Scientist: The target is the retrovirus-related Pol polyprotein from transposon TNT 1-94, from Pentapetalae.

Target sequence: MSNLSKLEFVVLDISGKNYLSWVLDAEIHLAAKALKNTIIQGNETSCQDKAKAMIFLRHHLDGGLKTEYLTLKDPFKLWSSLKERYDHLKATILPRARYELIHLRLHIFKTVSEYNSVVFRITSQLKLCGKIVNDEDLLEKTLSTFHESNMVLQQQYREKGLKKYSELISCLLVTEKHNTLLMKNHETRPTGSVPFFEVNMAAATQKSERRQNYYRGRGRGHSRERGQRYGRG

Starting binder: SSAAASRRRLLRVMRLRRQFRRAVADDDPARIARILRQAKALVADLDDDDMDDDDEAAKLAVERMFGVVFQGSKDSDLLIEVNQLWQ

This is the structural model for those sequences.
Amino acid sequence: MSNLSKLEFVVLDISGKNYLSWVLDAEIHLAAKALKNTIIQGNETSCQDKAKAMIFLRHHLDGGLKTEYLTLKDPFKLWSSLKERYDHLKATILPRARYELIHLRLHIFKTVSEYNSVVFRITSQLKLCGKIVNDEDLLEKTLSTFHESNMVLQQQYREKGLKKYSELISCLLVTEKHNTLLMKNHETRPTGSVPFFEVNMAAATQKSERRQNYYRGRGRGHSRERGQRYGRG
Amino acid sequence: SSAAASRRRLLRVMRLRRQFRRAVADDDPARIARILRQAKALVADLDDDDMDDDDEAAKLAVERMFGVVFQGSKDSDLLIEVNQLWQ
């Protein structure tokens, strides 16, 4: 337990998968320690400050990275080397995040919290790449991807004139808690008459809900709520 | 002075962040929400056009604390409250 208090944030993974997030965390803590100048080119910080910054930065590196940069003693040189190594990953992260946002649909998630977690991850990745997704776009993305069975609710939410995405999510969480929102694991099949010549309409309706029925009986055991706590920084 | 106030604000946010990490580890939703309310109050009035580096760090640290809840919690009541604070 005492060893966990030594880490202020998640160490930099050798793959660089968390590089952009790690940079933000490191900058926050260096600022709080009055050491941010040690990572700026051409700084005139003291040897003591440079040593403090190096100890802190190395402490937050994966062991392989600690070893690879063992001989570096200047925090600016370490910082610059990590940037050279990992900053190019931004070029793969941005198109992936844009693709995920375009294909994001509320109704394909089992819960509102799962949808919201993915939205937060995608928008955080876009923000780290210098791209802002405003509330208007997030509101429209969410509202336009409701399950067909929730169209009355969708219209009611559109009429509320919500301005912030977080307001909509709060409403959706409340609605879900009261079991009045249909999500992926919820199957509905209208009991409508199908004209004996109109077989294709019934098939189309059935296809749109088939996947949700498949997951109702089996997928619930895969929800590991404790894993969600574990991913917190 | 304005710089001294920004420095004090950042250090107070970092203290709240340490308390927050403990509250998350203890799985204590009431304490998590209380800490987030205090943290949001510290940065709520910051003017985006007039922030120095310390205020930027403070605001970002608070945003990342909220992100931990949004990314990790399945507690519906906590998520509802935290979303309301985030507004």

All structures and binding effects discussed here are computed rather than measured. What does N83Q do in the binder's fourth helix?

Colleague: It is predicted to improve binding. N83 only grazes the target, whereas Q83 hydrogen-bonds to the target's N116 and S166 and packs against S166, I169 and S170. The extra methylene probably brings the amide within reach of its partners. The pose shifts, as it does in most variants, and this becomes the parent sequence.

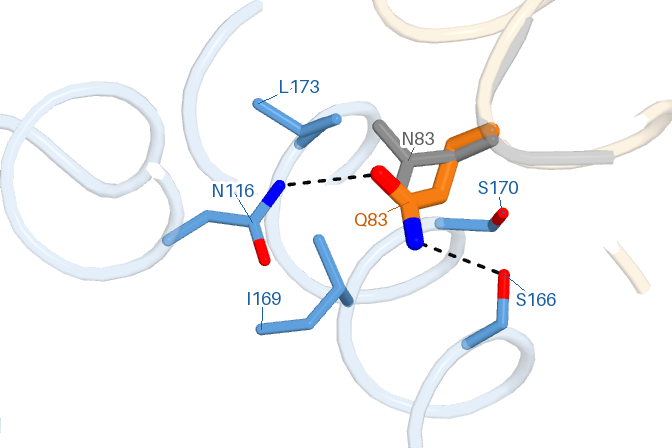
N83Q near target N116, S166, I169 and S170, with the old binder laid onto the new pose, the old side chain gray, the new one orange and target residues blue. Here and below, any dashes link polar atoms that lie close in one sampled model; only those that persist from model to model count as bonds in the text.

Scientist: What about E63Y/G67F in helix 3?

Colleague: Predicted affinity falls sharply. The binder's E63 has a salt bridge with the target's K127, which tyrosine gives up for a glancing contact with S124. F67 packs on that serine, where glycine hardly reached the target, but the binder's R17 and R21 lose their salt bridges to target E8. Either the lost charge or the added bulk could be responsible.

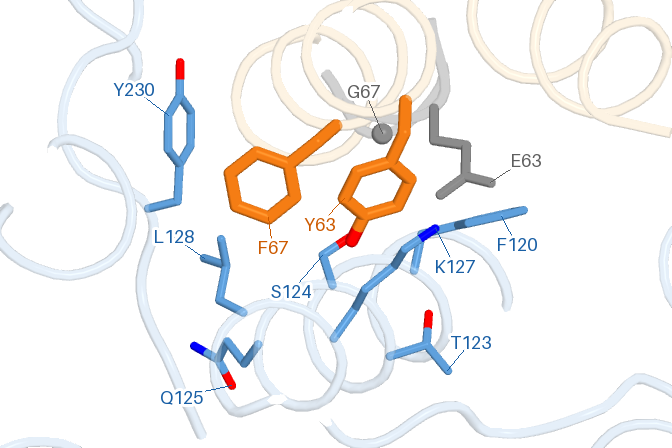
E63Y/G67F with target F120, S124 and K127.

Scientist: And R21Q in the binder's first helix?

Colleague: That change is predicted to be beneficial, and it joins the parent sequence. The contacts don't explain why. R21 forms a salt bridge with the target's E8 and hydrogen-bonds to the backbone of L7 and E8, while glutamine merely brushes E8.

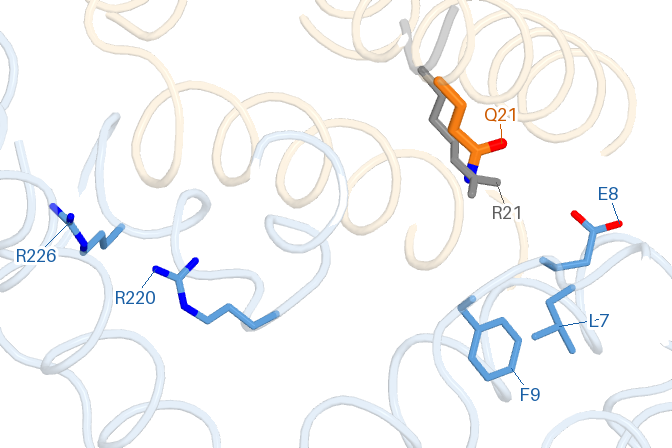
R21Q beside target L7, E8 and F9.

Scientist: How does Q83L/W86E fare, back in helix 4?

Colleague: It is expected to reduce affinity greatly. Leucine packs on the target's S166 and I169, but it has no amide to hydrogen-bond with S166. Meanwhile, W86 rests against target G227 and Q228, and the glutamate replacing it scarcely meets the target. Both positions give something up, so I can't assign the loss to one.

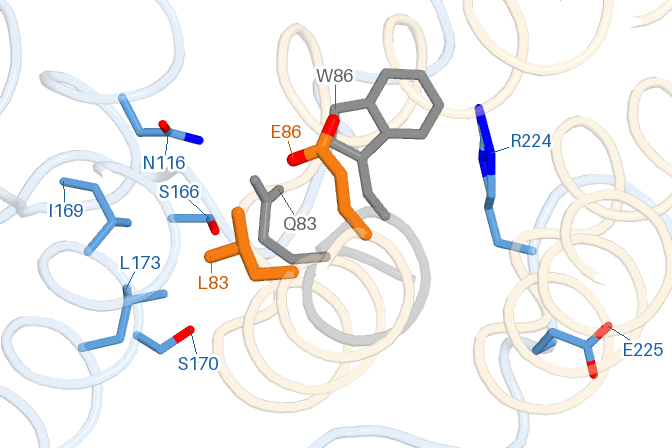
Q83L/W86E with target N116, S166, I169 and S170.

Scientist: What happens with Q87S at the binder's C-terminus?

Colleague: It is predicted to be neutral, so the parent sequence stays. Q87 hydrogen-bonds to the target's K164 and S170 and packs on S166 and E167. Serine makes a hydrogen bond to S166 instead, and the binder's Q83 gains packing there. This end seems able to trade one polar arrangement for another.

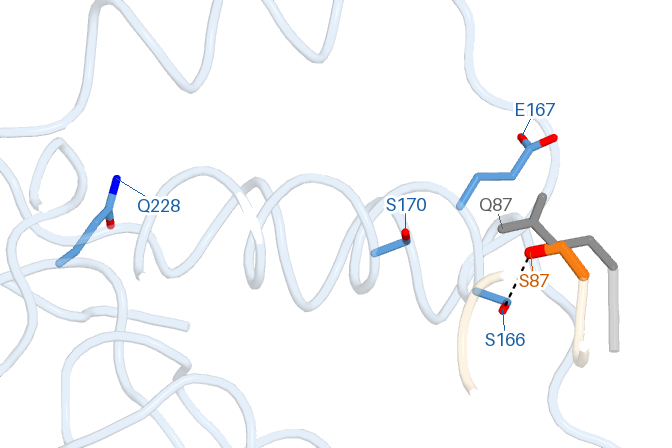
Q87S near target S166, E167 and S170.

Scientist: And the pair L10M/V24T in helix 1?

Colleague: This variant is predicted to impair binding. L10 sits against the target's A31 and A32, while methionine shifts to I28 and A32. Binder position 24 has no lasting target contact as either valine or threonine. A poorer fit on the alanines is plausible, but threonine could also disturb the binder's own helix.

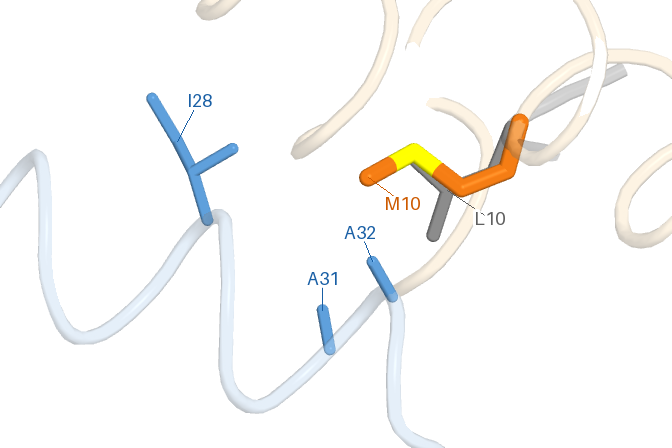
L10M with target I28, A31 and A32.

Scientist: What does L79F do in helix 4?

Colleague: It is predicted to diminish binding severely. L79 only skims the target's S113 and L173, and phenylalanine packs on S113 and N116. However, the binder's I80 loses its packing on target V174, and Q83 loses its side-chain hydrogen bond to S166 and its packing on S170. The ring may lever its neighbors out of place.

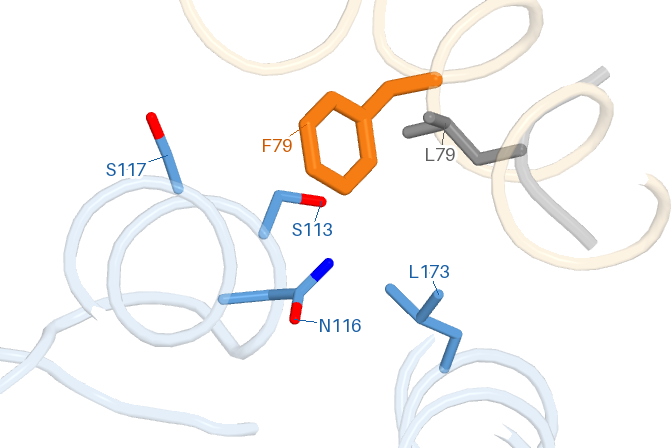
L79F among target S113, N116, S117 and L173.

Scientist: How about D53W in helix 3?

Colleague: Predicted affinity is essentially unchanged, and the change isn't kept. Aspartate barely reaches the target's K36, whereas tryptophan lies against K36, N37 and I40. The binder's Q83 also swaps a hydrogen bond to target S166 for packing. Covering more surface here brings no apparent net gain.

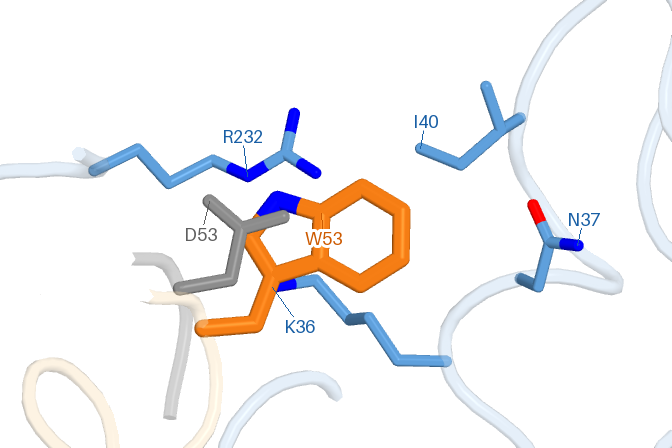
D53W beside target K36, N37 and I40.

Scientist: What if helix 1 carries L10Y?

Colleague: That is predicted to be strongly deleterious. Tyrosine hydrogen-bonds to the target's E8 and H29 and still touches A32, but it leaves A31. The binder's R7 loses its hold on target A31 and A34, and M14 comes off I28. Taken with the methionine variant, this suggests that compact, branched leucine suits the alanine patch better than a longer side chain.

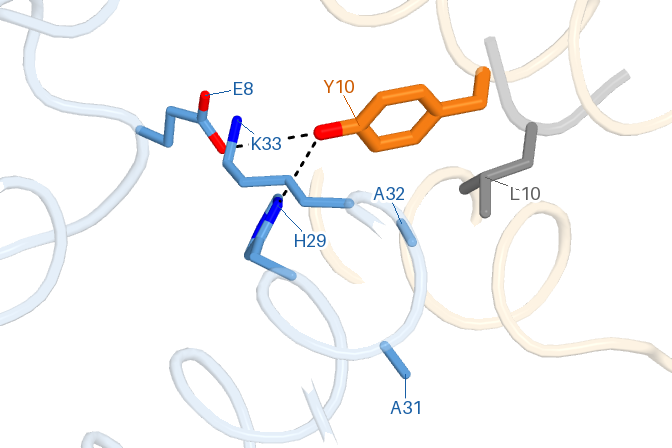
L10Y with target E8, H29, A31 and A32.

Scientist: And Q83P?

Colleague: Predicted affinity drops steeply, and no reliable pose emerges, so I can't describe new contacts. Q83 hydrogen-bonds to the target's S166 through both its side chain and its backbone. Proline lacks the side-chain amide and the backbone NH, and it probably distorts helix 4 as well.

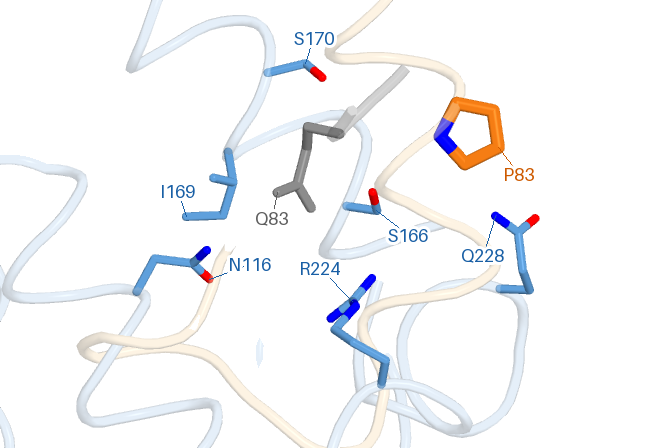
Q83P laid onto the earlier design's pose, with target N116, S166, I169 and S170.

Scientist: What comes of R64Y in helix 3?

Colleague: It is predicted to impair binding substantially. R64 forms a salt bridge with the target's D25, while tyrosine finds no stable partner. The salt bridge between binder R17 and target E8 also disappears. The acidic D25 seems to call for a long, positively charged side chain opposite it.

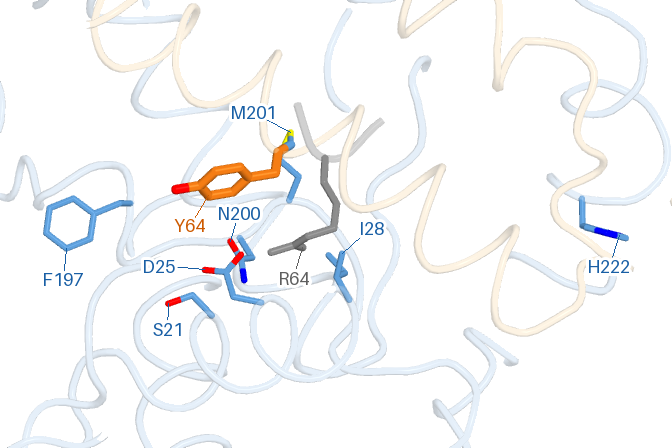
R64Y near target S21, D25 and I28.

Scientist: How does E63L/D77E compare with the parent sequence?

Colleague: It is expected to reduce affinity markedly. In this parent, E63 only just reaches the target's K127, and leucine packs on F120 instead. In helix 4, E77 keeps the salt bridge that D77 makes with target K177. The contacts don't readily explain so large a loss, and neither change is tested alone.

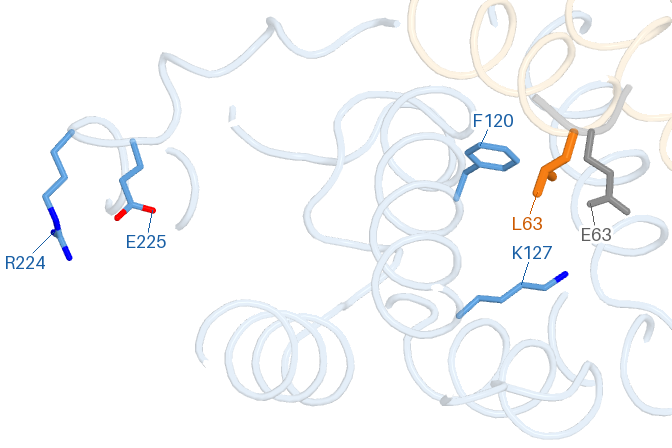
E63L with target F120 and K127.

Scientist: What about F70L in helix 3?

Colleague: The variant is predicted to diminish binding. Both side chains pack on the target's F120, but leucine is smaller and cannot make a ring-to-ring contact. The binder's Q71 also loses a hydrogen bond to the backbone of target S117, and Q83 loses one to S166. Phenylalanine may seat this region more precisely.

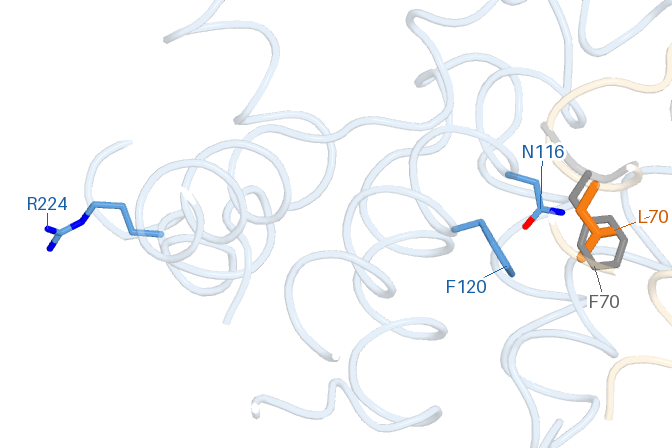
F70L beside target N116 and F120.

Scientist: And K40R in helix 2?

Colleague: No real change in binding is predicted, so the parent sequence keeps its lysine. Neither residue makes sustained contact with the target, and the swap preserves the positive charge.

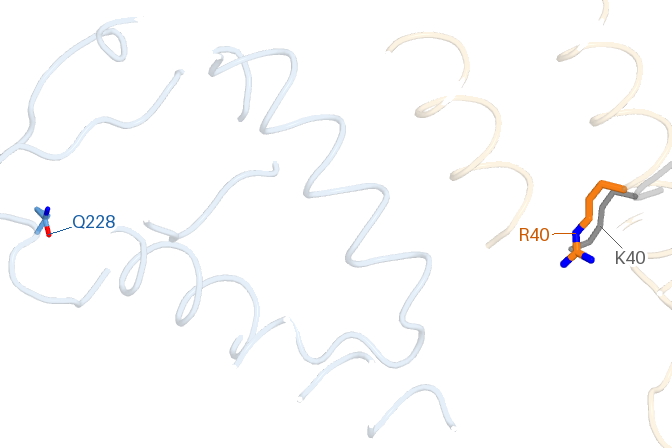
K40R with target Q228.

Scientist: What does D77K do?

Colleague: It is predicted to be deleterious. The binder's D77 pairs with the target's K177, but lysine breaks that salt bridge and hardly touches K177. Two positive charges now lie near each other, so lost attraction and possible repulsion are the likely causes.

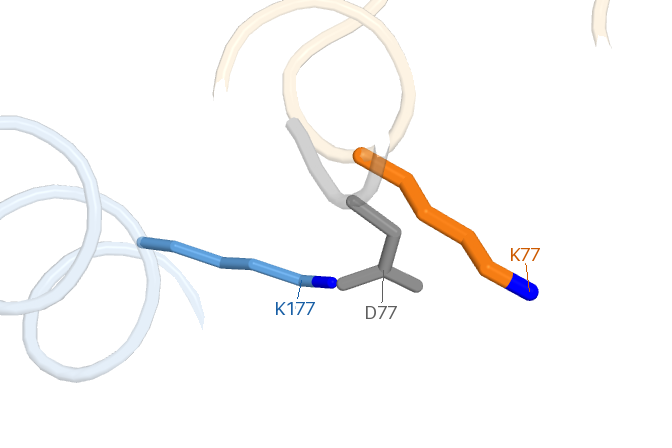
D77K opposite target K177.

Scientist: How does M14L fare in helix 1?

Colleague: Predicted affinity falls a long way. Methionine spans the target's I28, H29 and A32, whereas leucine keeps I28 and H29 but misses A32. The binder's nearby R17 abandons target E8 and H29 and pairs with D25 instead. Methionine's flexible, unbranched chain probably fits in a way that leucine cannot, despite their similar hydrophobicity.

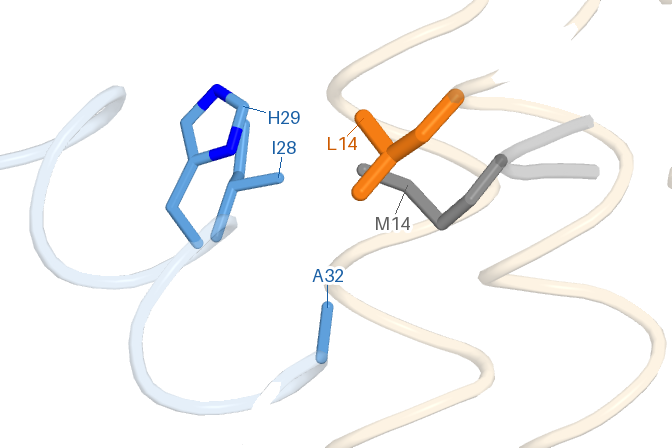
M14L against target I28, H29 and A32.

Scientist: And Q21R/D48N?

Colleague: This pair is predicted to boost binding and becomes the parent sequence. R21 regains its salt bridge with the target's E8 and its hydrogen bonds to the backbone of L7 and E8, where glutamine had only a light touch. Position 48, in a binder loop, has no steady target contact before or after.

It is tempting to credit the arginine, but removing it was favorable earlier. This variant differs from the N83Q design only by D48N and is predicted to bind better, which suggests that the loop change helps, for reasons the contacts don't show.

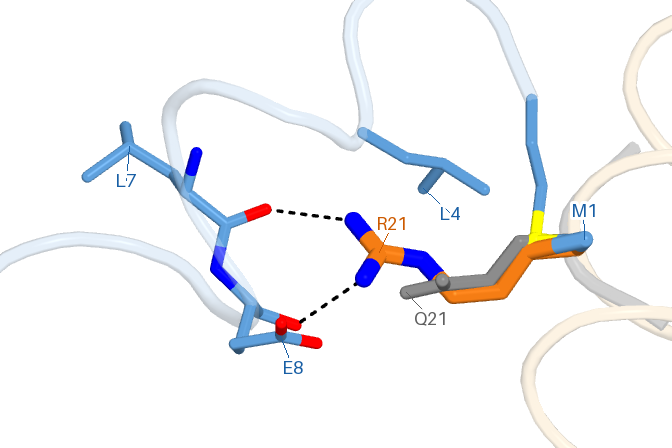
Q21R near target L4, L7 and E8.

Scientist: What about F70W?

Colleague: It is predicted to impair binding heavily. Tryptophan packs on the target's F120, as phenylalanine does, but the binder's E63 loses its salt bridge to target K127. Since the smaller leucine also fares worse, I infer that this site favors phenylalanine's particular size and shape.

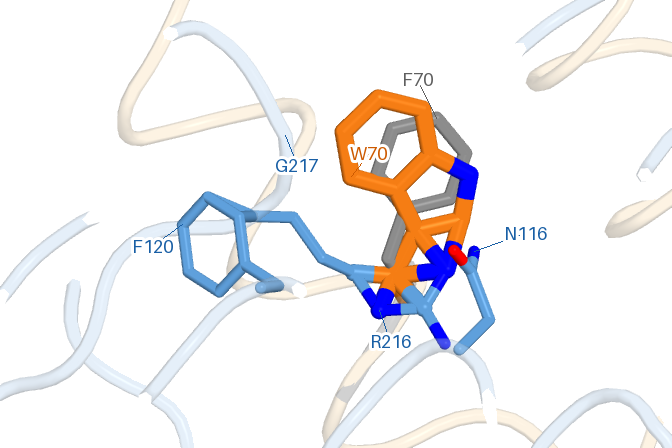
F70W with target N116 and F120, the old binder laid onto the new pose.

Scientist: Which design comes out best overall?

Colleague: The one carrying D48N/N83Q, with position 21 back at its original arginine. It is predicted to bind far better than the starting binder, and its interface is modelled with confidence.

Final binder: SSAAASRRRLLRVMRLRRQFRRAVADDDPARIARILRQAKALVADLDNDDMDDDDEAAKLAVERMFGVVFQGSKDSDLLIEVQQLWQ

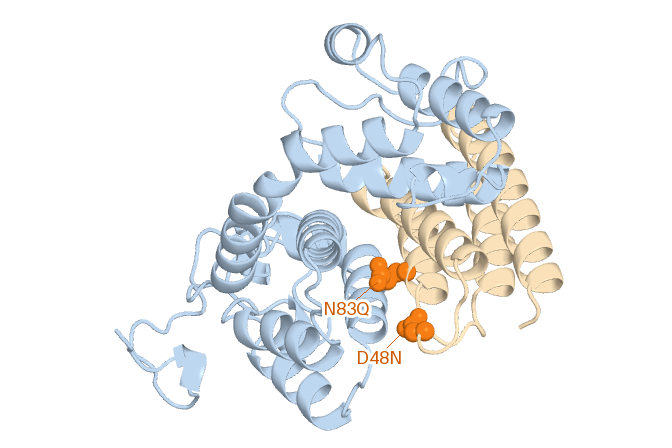
The whole final complex, with the target pale blue, the binder pale orange and side chains that differ from the start as orange spheres.

Scientist: So what does this target want from a binder?

Colleague: The predictions favor closely fitted hydrophobic side chains flanked by complementary polar ones. In helix 1, that means L10 on the target's A31 and A32, and M14 across I28, H29 and A32. The binder's R7 and R17 add polar contacts, while the value of arginine at 21 remains ambiguous.

In helix 3, L60 and A61 cover the target's I28, and phenylalanine is preferred at 70, against target F120. The favored charges are R64 opposite target D25, D77 opposite K177 and, less certainly, E63 opposite K127. In helix 4, I80 packs on the target's L173 and V174, and glutamine at 83 reaches N116 and S166. Asparagine is favored at 48, away from the interface, and binder positions 40, 53 and 87 tolerate the changes tried.

The predictions argue against aromatic rings at 10, 64 and 79, leucine at 14, a smaller or larger residue at 70, a positive charge at 77 and proline at 83. New contacts count for little when neighboring residues lose theirs.